The target is a helix-turn-helix domain protein.

Target sequence: MNNRIKELRKSLGLNQTEFGERIGVKQGSIASYESGARTPLDTVINSICREFNVSKIWLIEGRGEMFENDDMEFARAVDRVMFGESDFARRVFKLFGKLSLEEWNKLEEIARKLVEDEKKDPQH

Starting binder: SNEYLYKLLRIFERWYREARYYMGVVRGLIDIARRRGHSDSILDMLYRKYDILARLEGVLRAIIEALRRRIERNERRERS

Structure prediction before any mutation:
Amino acid sequence: MNNRIKELRKSLGLNQTEFGERIGVKQGSIASYESGARTPLDTVINSICREFNVSKIWLIEGRGEMFENDDMEFARAVDRVMFGESDFARRVFKLFGKLSLEEWNKLEEIARKLVEDEKKDPQH
Amino acid sequence: SNEYLYKLLRIFERWYREARYYMGVVRGLIDIARRRGHSDSILDMLYRKYDILARLEGVLRAIIEALRRRIERNERRERS
Repeated sequence: MNNRIKELRKSLGLNQTEFGERIGVKQGSIASYESGARTPLDTVINSICREFNVSKIWLIEGRGEMFENDDMEFARAVDRVMFGESDFARRVFKLFGKLSLEEWNKLEEIARKLVEDEKKDPQH
Repeated sequence: SNEYLYKLLRIFERWYREARYYMGVVRGLIDIARRRGHSDSILDMLYRKYDILARLEGVLRAIIEALRRRIERNERRERS
């Protein structure tokens, strides 16, 4: 984690004082976190991630990308586009979004059987 | 009577048109997400929405076909 805190700060073009000011942490504490002399508390980690839009998984574990891409904002925009002006999509995903593959196959089979039944009805 | 069947047909035809409209919306969102390089998690979420709409579209198409066949048969009987 300590190397990634330093990597983050440098990628932002901030010195230790400027970086610490953004999250309410003194320069000496930033220096100790970057050297590995101290491990930041969860509250400090959360402040870094929130202030600089950093992936917590990347910061703690080194997996994935340094910055949160705009995935969460895009997902919120998707919700606004899909559900903002119409009840249709909301009702569809509420009703059908939890159906299993087997339940879908049954529904599709019922629909197919309705068509076949209409073909077989002698007009009779 | 056919009057009730026509009511049902109009409801399902509306749902069919809306399902197709939102399939187009989701396909556009997939294109945007790909061009911007959003994660596989975002793409999977969009593909799941598209799959639900596409399956619903297919079910609605079958129901509409069945209703149209029944209405046509009933109208032939009324003419004879």

Every structure and binding outcome here is a computer prediction, not a measurement.

## Step 1: Positions 18, 25, 73 and 77

Changing the binder's Glu18 to Tyr, Val25 to Ile, Arg73 to Gln and Arg77 to Lys seems to hurt predicted binding. Tyr18 still rests against the target's Phe88, but neutral Gln73 gives up salt bridges to the target's Glu118 and Asp121, a plausible cost. The starting binder remains the working design.

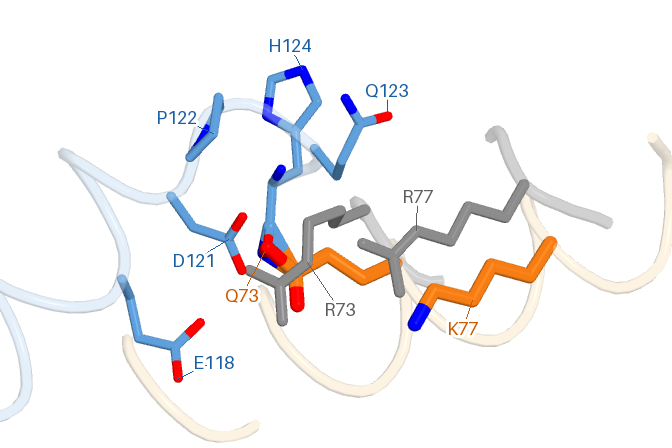
Arg73 to Gln and Arg77 to Lys near the target's Glu118 and Asp121, with old side chains gray, new ones orange and target residues blue. These views use one predicted model apiece and draw its polar contacts as dashes; a bond that most other predictions lack is treated as absent in the text.

## Step 2: Positions 18, 19 and 49

The predicted consequence of Glu18 to Gln, Ala19 to Ser and Lys49 to Leu is much weaker binding. The original residues sit by the target's Phe88 and Phe93. The variant has no reliable placement, so contacts cannot explain the drop.

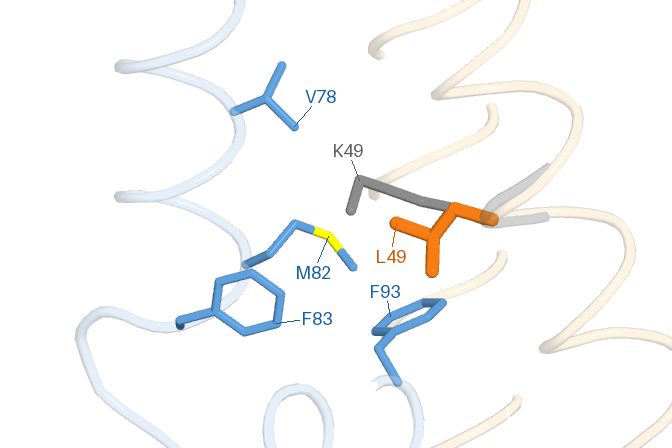
Lys49 to Leu, overlaid on the earlier pose, near the target's Met82 and Phe93.

## Step 3: Positions 53, 56 and 62

The variant with Leu53 to Gly, Leu56 to Lys and Ala62 to Gly is predicted to bind far more weakly than the working design. Its position is uncertain. The leucines covered the target's Val92, Phe93 and Phe96, a greasy patch ill suited to a charge, and glycines may also loosen the binder's second helix.

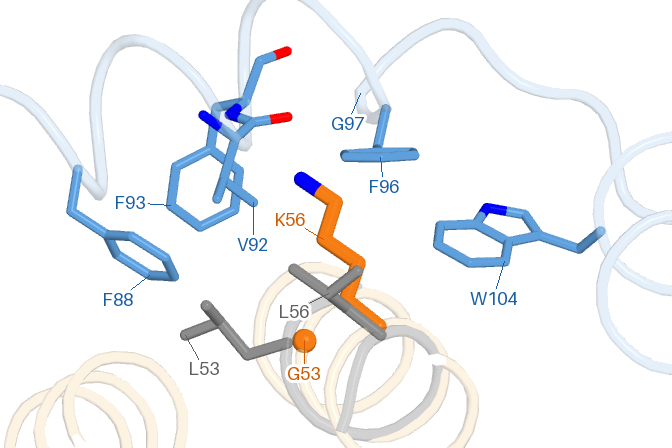
Leu56 to Lys and Leu53 to Gly, overlaid on the earlier pose, near the target's Val92, Phe93 and Phe96.

## Step 4: Positions 18, 36, 45 and 56

Together, Glu18 to Leu, Arg36 to Val, Met45 to Ile and Leu56 to Phe seem to hurt predicted binding badly. No dependable complex emerges. Phenylalanine might crowd the spot leucine filled against the target's Val92 and Phe96, but any of these mutations could be responsible.

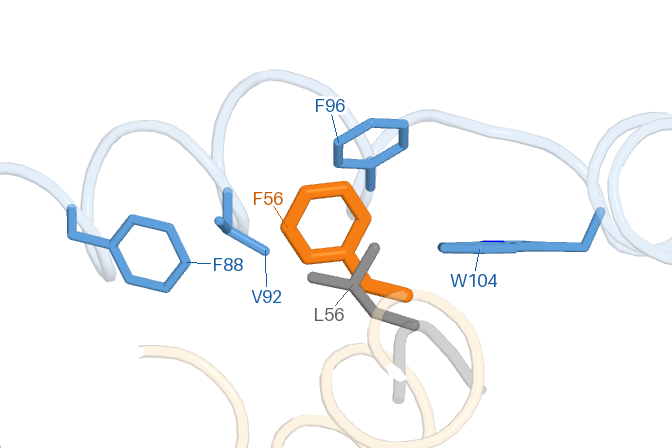
Leu56 to Phe near the target's Val92 and Phe96.

## Step 5: Positions 38, 55 and 62

With His38 to Gln, Arg55 to Tyr and Ala62 to Val, the result is sharply weakened predicted binding. The docking is unresolved. His38 had hydrogen-bonded to the target's Asp71, while Arg55 lay against the target's Trp104 and paired with its Glu108. Tyrosine cannot supply that charge.

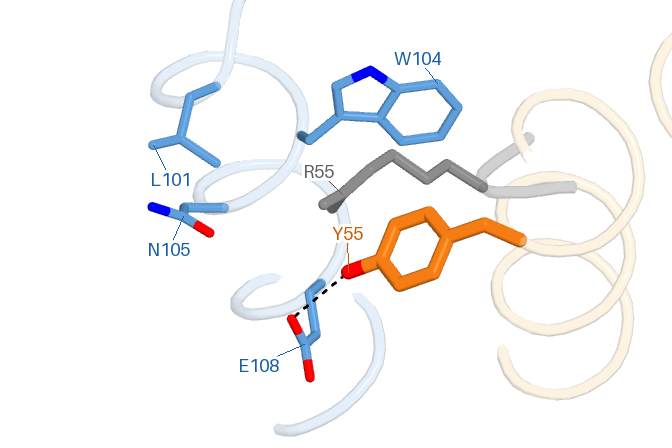
Arg55 to Tyr near the target's Trp104 and Glu108.

## Step 6: Positions 38, 45 and 55

A variant carrying His38 to Val, Met45 to Tyr and Arg55 to Met falls far below the working design in modelled binding. It too lacks a convincing fit. Valine cannot replace histidine's hydrogen bond, nor methionine arginine's salt bridge, and either loss may matter.

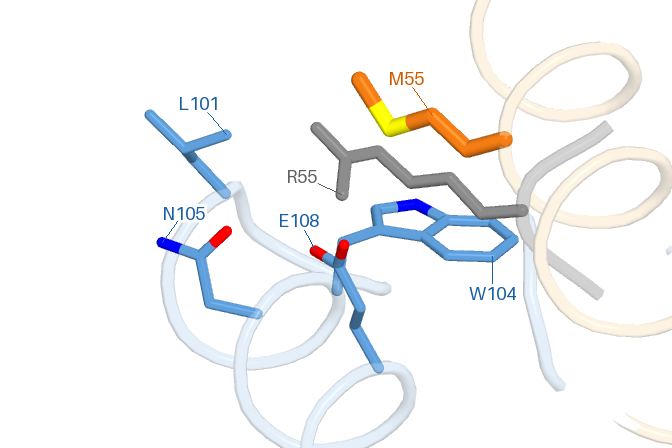
Arg55 to Met near the target's Trp104 and Glu108.

## Step 7: Positions 6, 15, 29 and 59

Tyr6 to Arg, Trp15 to Gly, Leu29 to Phe and Val59 to Ile appear to hurt predicted binding. Phe29 and Ile59 both reach more of the target. Gly15, however, hardly meets the target's Phe88 and leaves its Val92, both formerly covered by tryptophan. That loss may outweigh the gains.

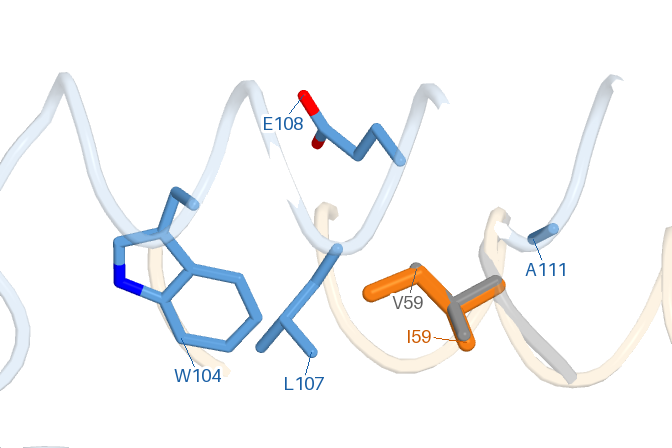
Val59 to Ile near the target's Trp104, Leu107, Glu108 and Ala111.

## Step 8: Positions 18, 33, 52 and 62

The expected effect of Glu18 to Ile, Ala33 to Glu, Ile52 to Arg and Ala62 to Gly is much weaker binding. The complex is too uncertain to read. Charges now replace residues that touched the target's Phe74 and Phe93, probably a poor match for those nonpolar rings.

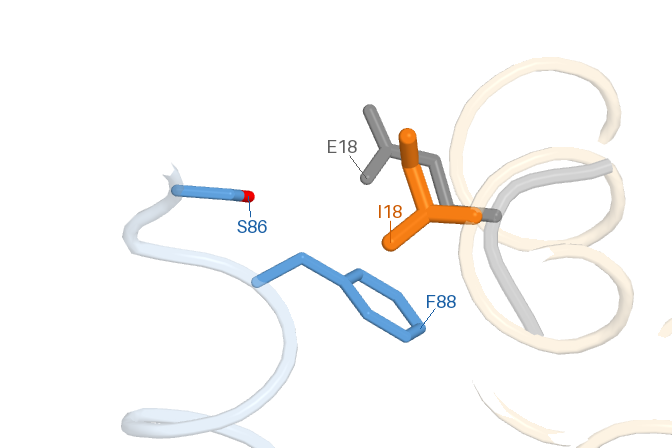
Glu18 to Ile, overlaid on the earlier pose, near the target's Ser86 and Phe88.

## Step 9: Positions 29, 48 and 62

The variant with Leu29 to Phe, Arg48 to Phe and Ala62 to Leu has stronger predicted binding than the working design. Phe29 extends from the target's Val78 to its Phe74 and Val81. Phe48 meets the target's Gly97, where arginine had no lasting contact, and Leu62 reaches beyond the target's Ala111 to Arg112 and Val115.

Broader nonpolar coverage likely helps, though no mutation is tested alone. All three are carried into the new working design.

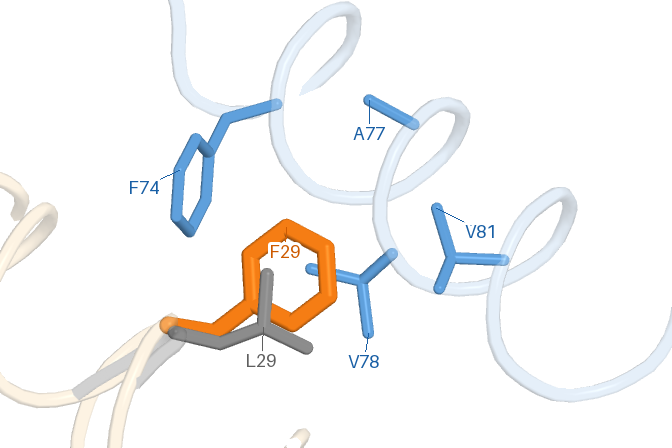
Leu29 to Phe, with the old binder overlaid on the new pose, near the target's Phe74, Val78 and Val81.

## Step 10: Positions 29, 33 and 73

Changing Phe29 to Leu, Ala33 to Pro and Arg73 to Val seems to hurt predicted binding severely. Leu29 retreats to the target's Val78 alone, and Val73 loses the salt bridge and backbone hydrogen bond to the target's Glu118. Pro33 still touches the target's Phe74 but may strain the binder's first helix.

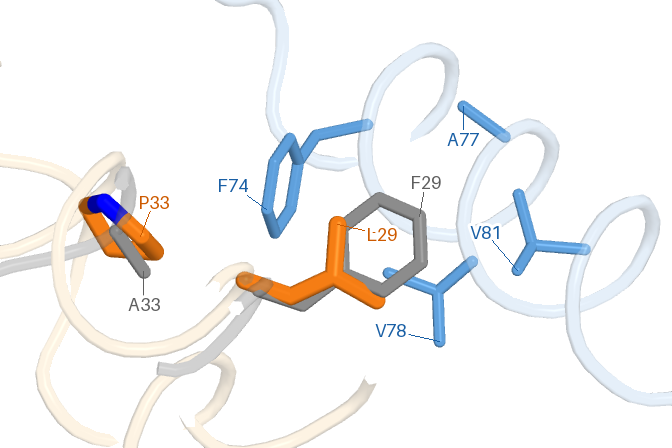
Phe29 to Leu and Ala33 to Pro near the target's Phe74, Val78 and Val81.

## Step 11: Positions 25, 56, 66 and 73

The computed consequence of Val25 to Ile, Leu56 to Trp, Ala66 to Phe and Arg73 to Phe is greatly weakened binding. Trp56 reaches only the target residues leucine already did, Phe66 trades the target's Val115 for Glu118, and Phe73 drops the polar links to that glutamate. The extra bulk apparently buys little.

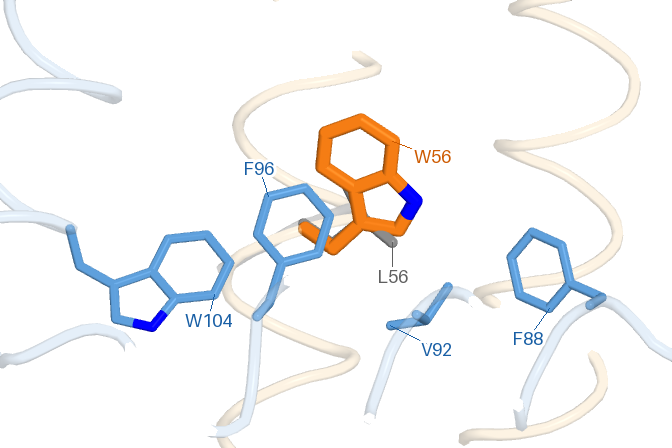
Leu56 to Trp near the target's Val92 and Phe96.

## Step 12: Positions 19, 33 and 53

With Ala19 to Val, Ala33 to Lys and Leu53 to Val, modelled binding is far weaker than the working design's. Both valines keep their partners, and Lys33 gains a salt bridge to the target's Asp71. But the binder's His38 loses its hydrogen bond to that aspartate and its packing on the target's Asn69 and Phe74, perhaps displaced by the lysine.

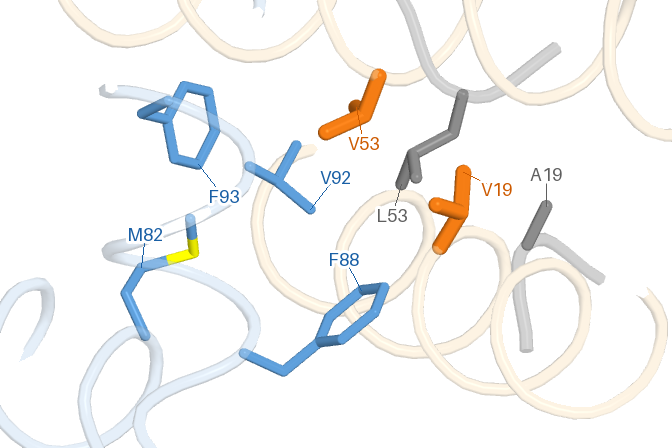
Leu53 to Val and Ala19 to Val near the target's Phe88 and Phe93.

## Step 13: Positions 42, 55 and 56

Ile42 to Phe, Arg55 to Leu and Leu56 to Trp seem to do heavy damage to predicted binding. No trustworthy arrangement appears. Ile42 had nestled against the target's Asp71 and Phe74, where a ring may not fit, and Leu55 cannot pair with the target's Glu108.

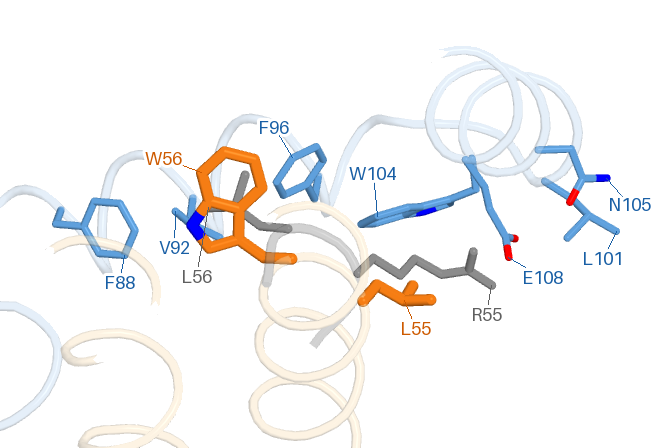
Leu56 to Trp and Arg55 to Leu near the target's Phe96, Trp104 and Glu108.

## Step 14: Positions 22, 33, 37 and 55

The predicted result of Tyr22 to Met, Ala33 to Phe, Gly37 to Asn and Arg55 to Met is much weaker binding. With no settled geometry, the cause is unclear. Tyr22 had lain against the target's Met82, Phe88 and Ala89 and hydrogen-bonded to its Ser86, a double role methionine is poorly equipped for.

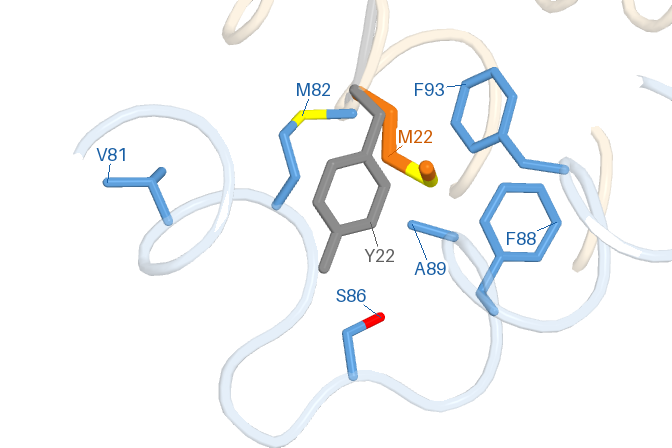
Tyr22 to Met, overlaid on the earlier pose, near the target's Met82, Ser86 and Phe88.

## Step 15: Positions 49, 52, 69 and 73

The variant with Lys49 to Tyr, Ile52 to Thr, Arg69 to Leu and Arg73 to Lys is expected to bind more strongly than the working design. Where lysine touched only the target's Phe93, Tyr49 also reaches Val78, Met82 and Phe83. Thr52 keeps the target's Phe93 and Phe96 but leaves Trp104.

Leu69 removes a positive charge beside the target's Lys119, while Lys73 preserves both polar links to its Glu118. Better packing and less repulsion may both contribute. All four mutations join the working design.

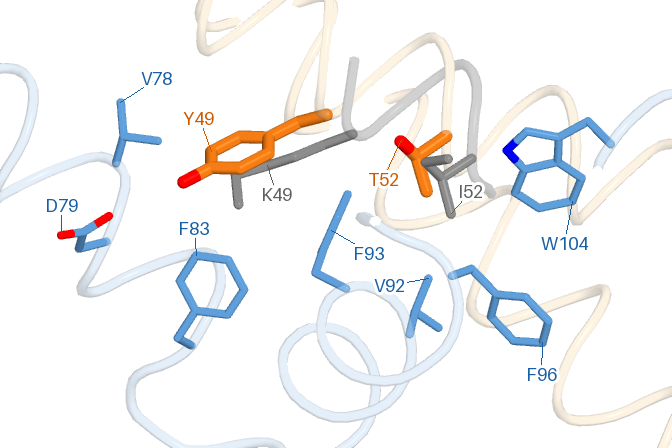
Lys49 to Tyr and Ile52 to Thr near the target's Val78, Phe83, Phe93 and Phe96.

## Step 16: Positions 45, 52 and 65

Met45 to Ile, Thr52 to Asn and Glu65 to Asp appear to hurt predicted binding greatly. Ile45 slips off the target's Val78, the more polar Asn52 loses the target's Phe96, and the shorter Asp65 only grazes the target's Val115. Thinner packing probably explains the decline.

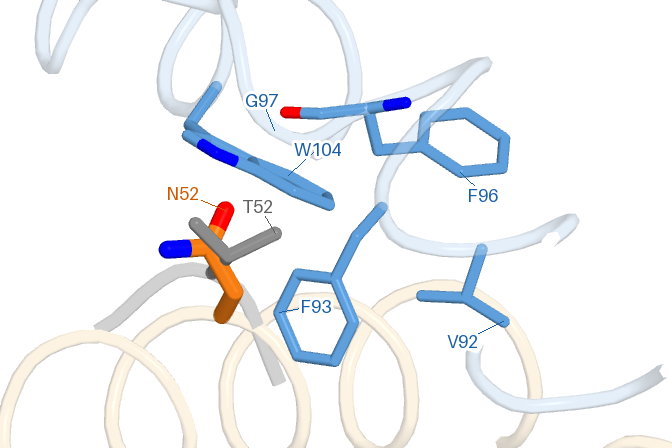
Thr52 to Asn near the target's Phe93 and Phe96.

## What this target wants

The best design overall comes from step 15 and includes the mutations of step 9.

Its sequence: SNEYLYKLLRIFERWYREARYYMGVVRGFIDIARRRGHSDSILDMLYFYYDTLARLEGVLRLIIEALRLRIEKNERRERS

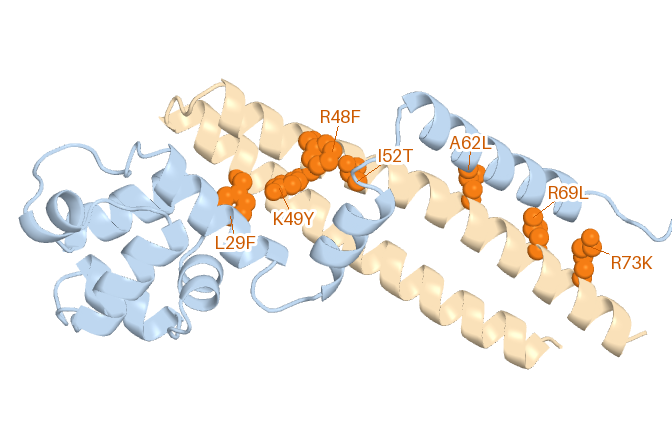
The whole final complex, with the target pale blue, the binder pale orange and side chains that differ from the start as orange spheres.

The predictions favor broad nonpolar coverage, though mutations always came in groups, so individual preferences are inferences. On the binder, aromatics at 15, 22, 29, 48 and 49 cover the target's hydrophobic surface from Phe74 to Gly97. Leucines suit 53 and 56, against the target's Val92, Phe93 and Phe96, and 62, against its Ala111 and Val115.

Polar anchors flank this core. The binder's His38 and Ser39 hydrogen-bond to the target's Asp71, and positive residues at 70 and 73 pair with its Glu118, while neutral leucine suits 69, beside its Lys119.

The predictions also favor keeping the binder's Glu18, Ala33, Arg55 and Leu56, since every variant replacing one fared worse. They argue against glycine in the contact helices, new charges against the target's aromatic rings, and extra bulk that reaches no new surface.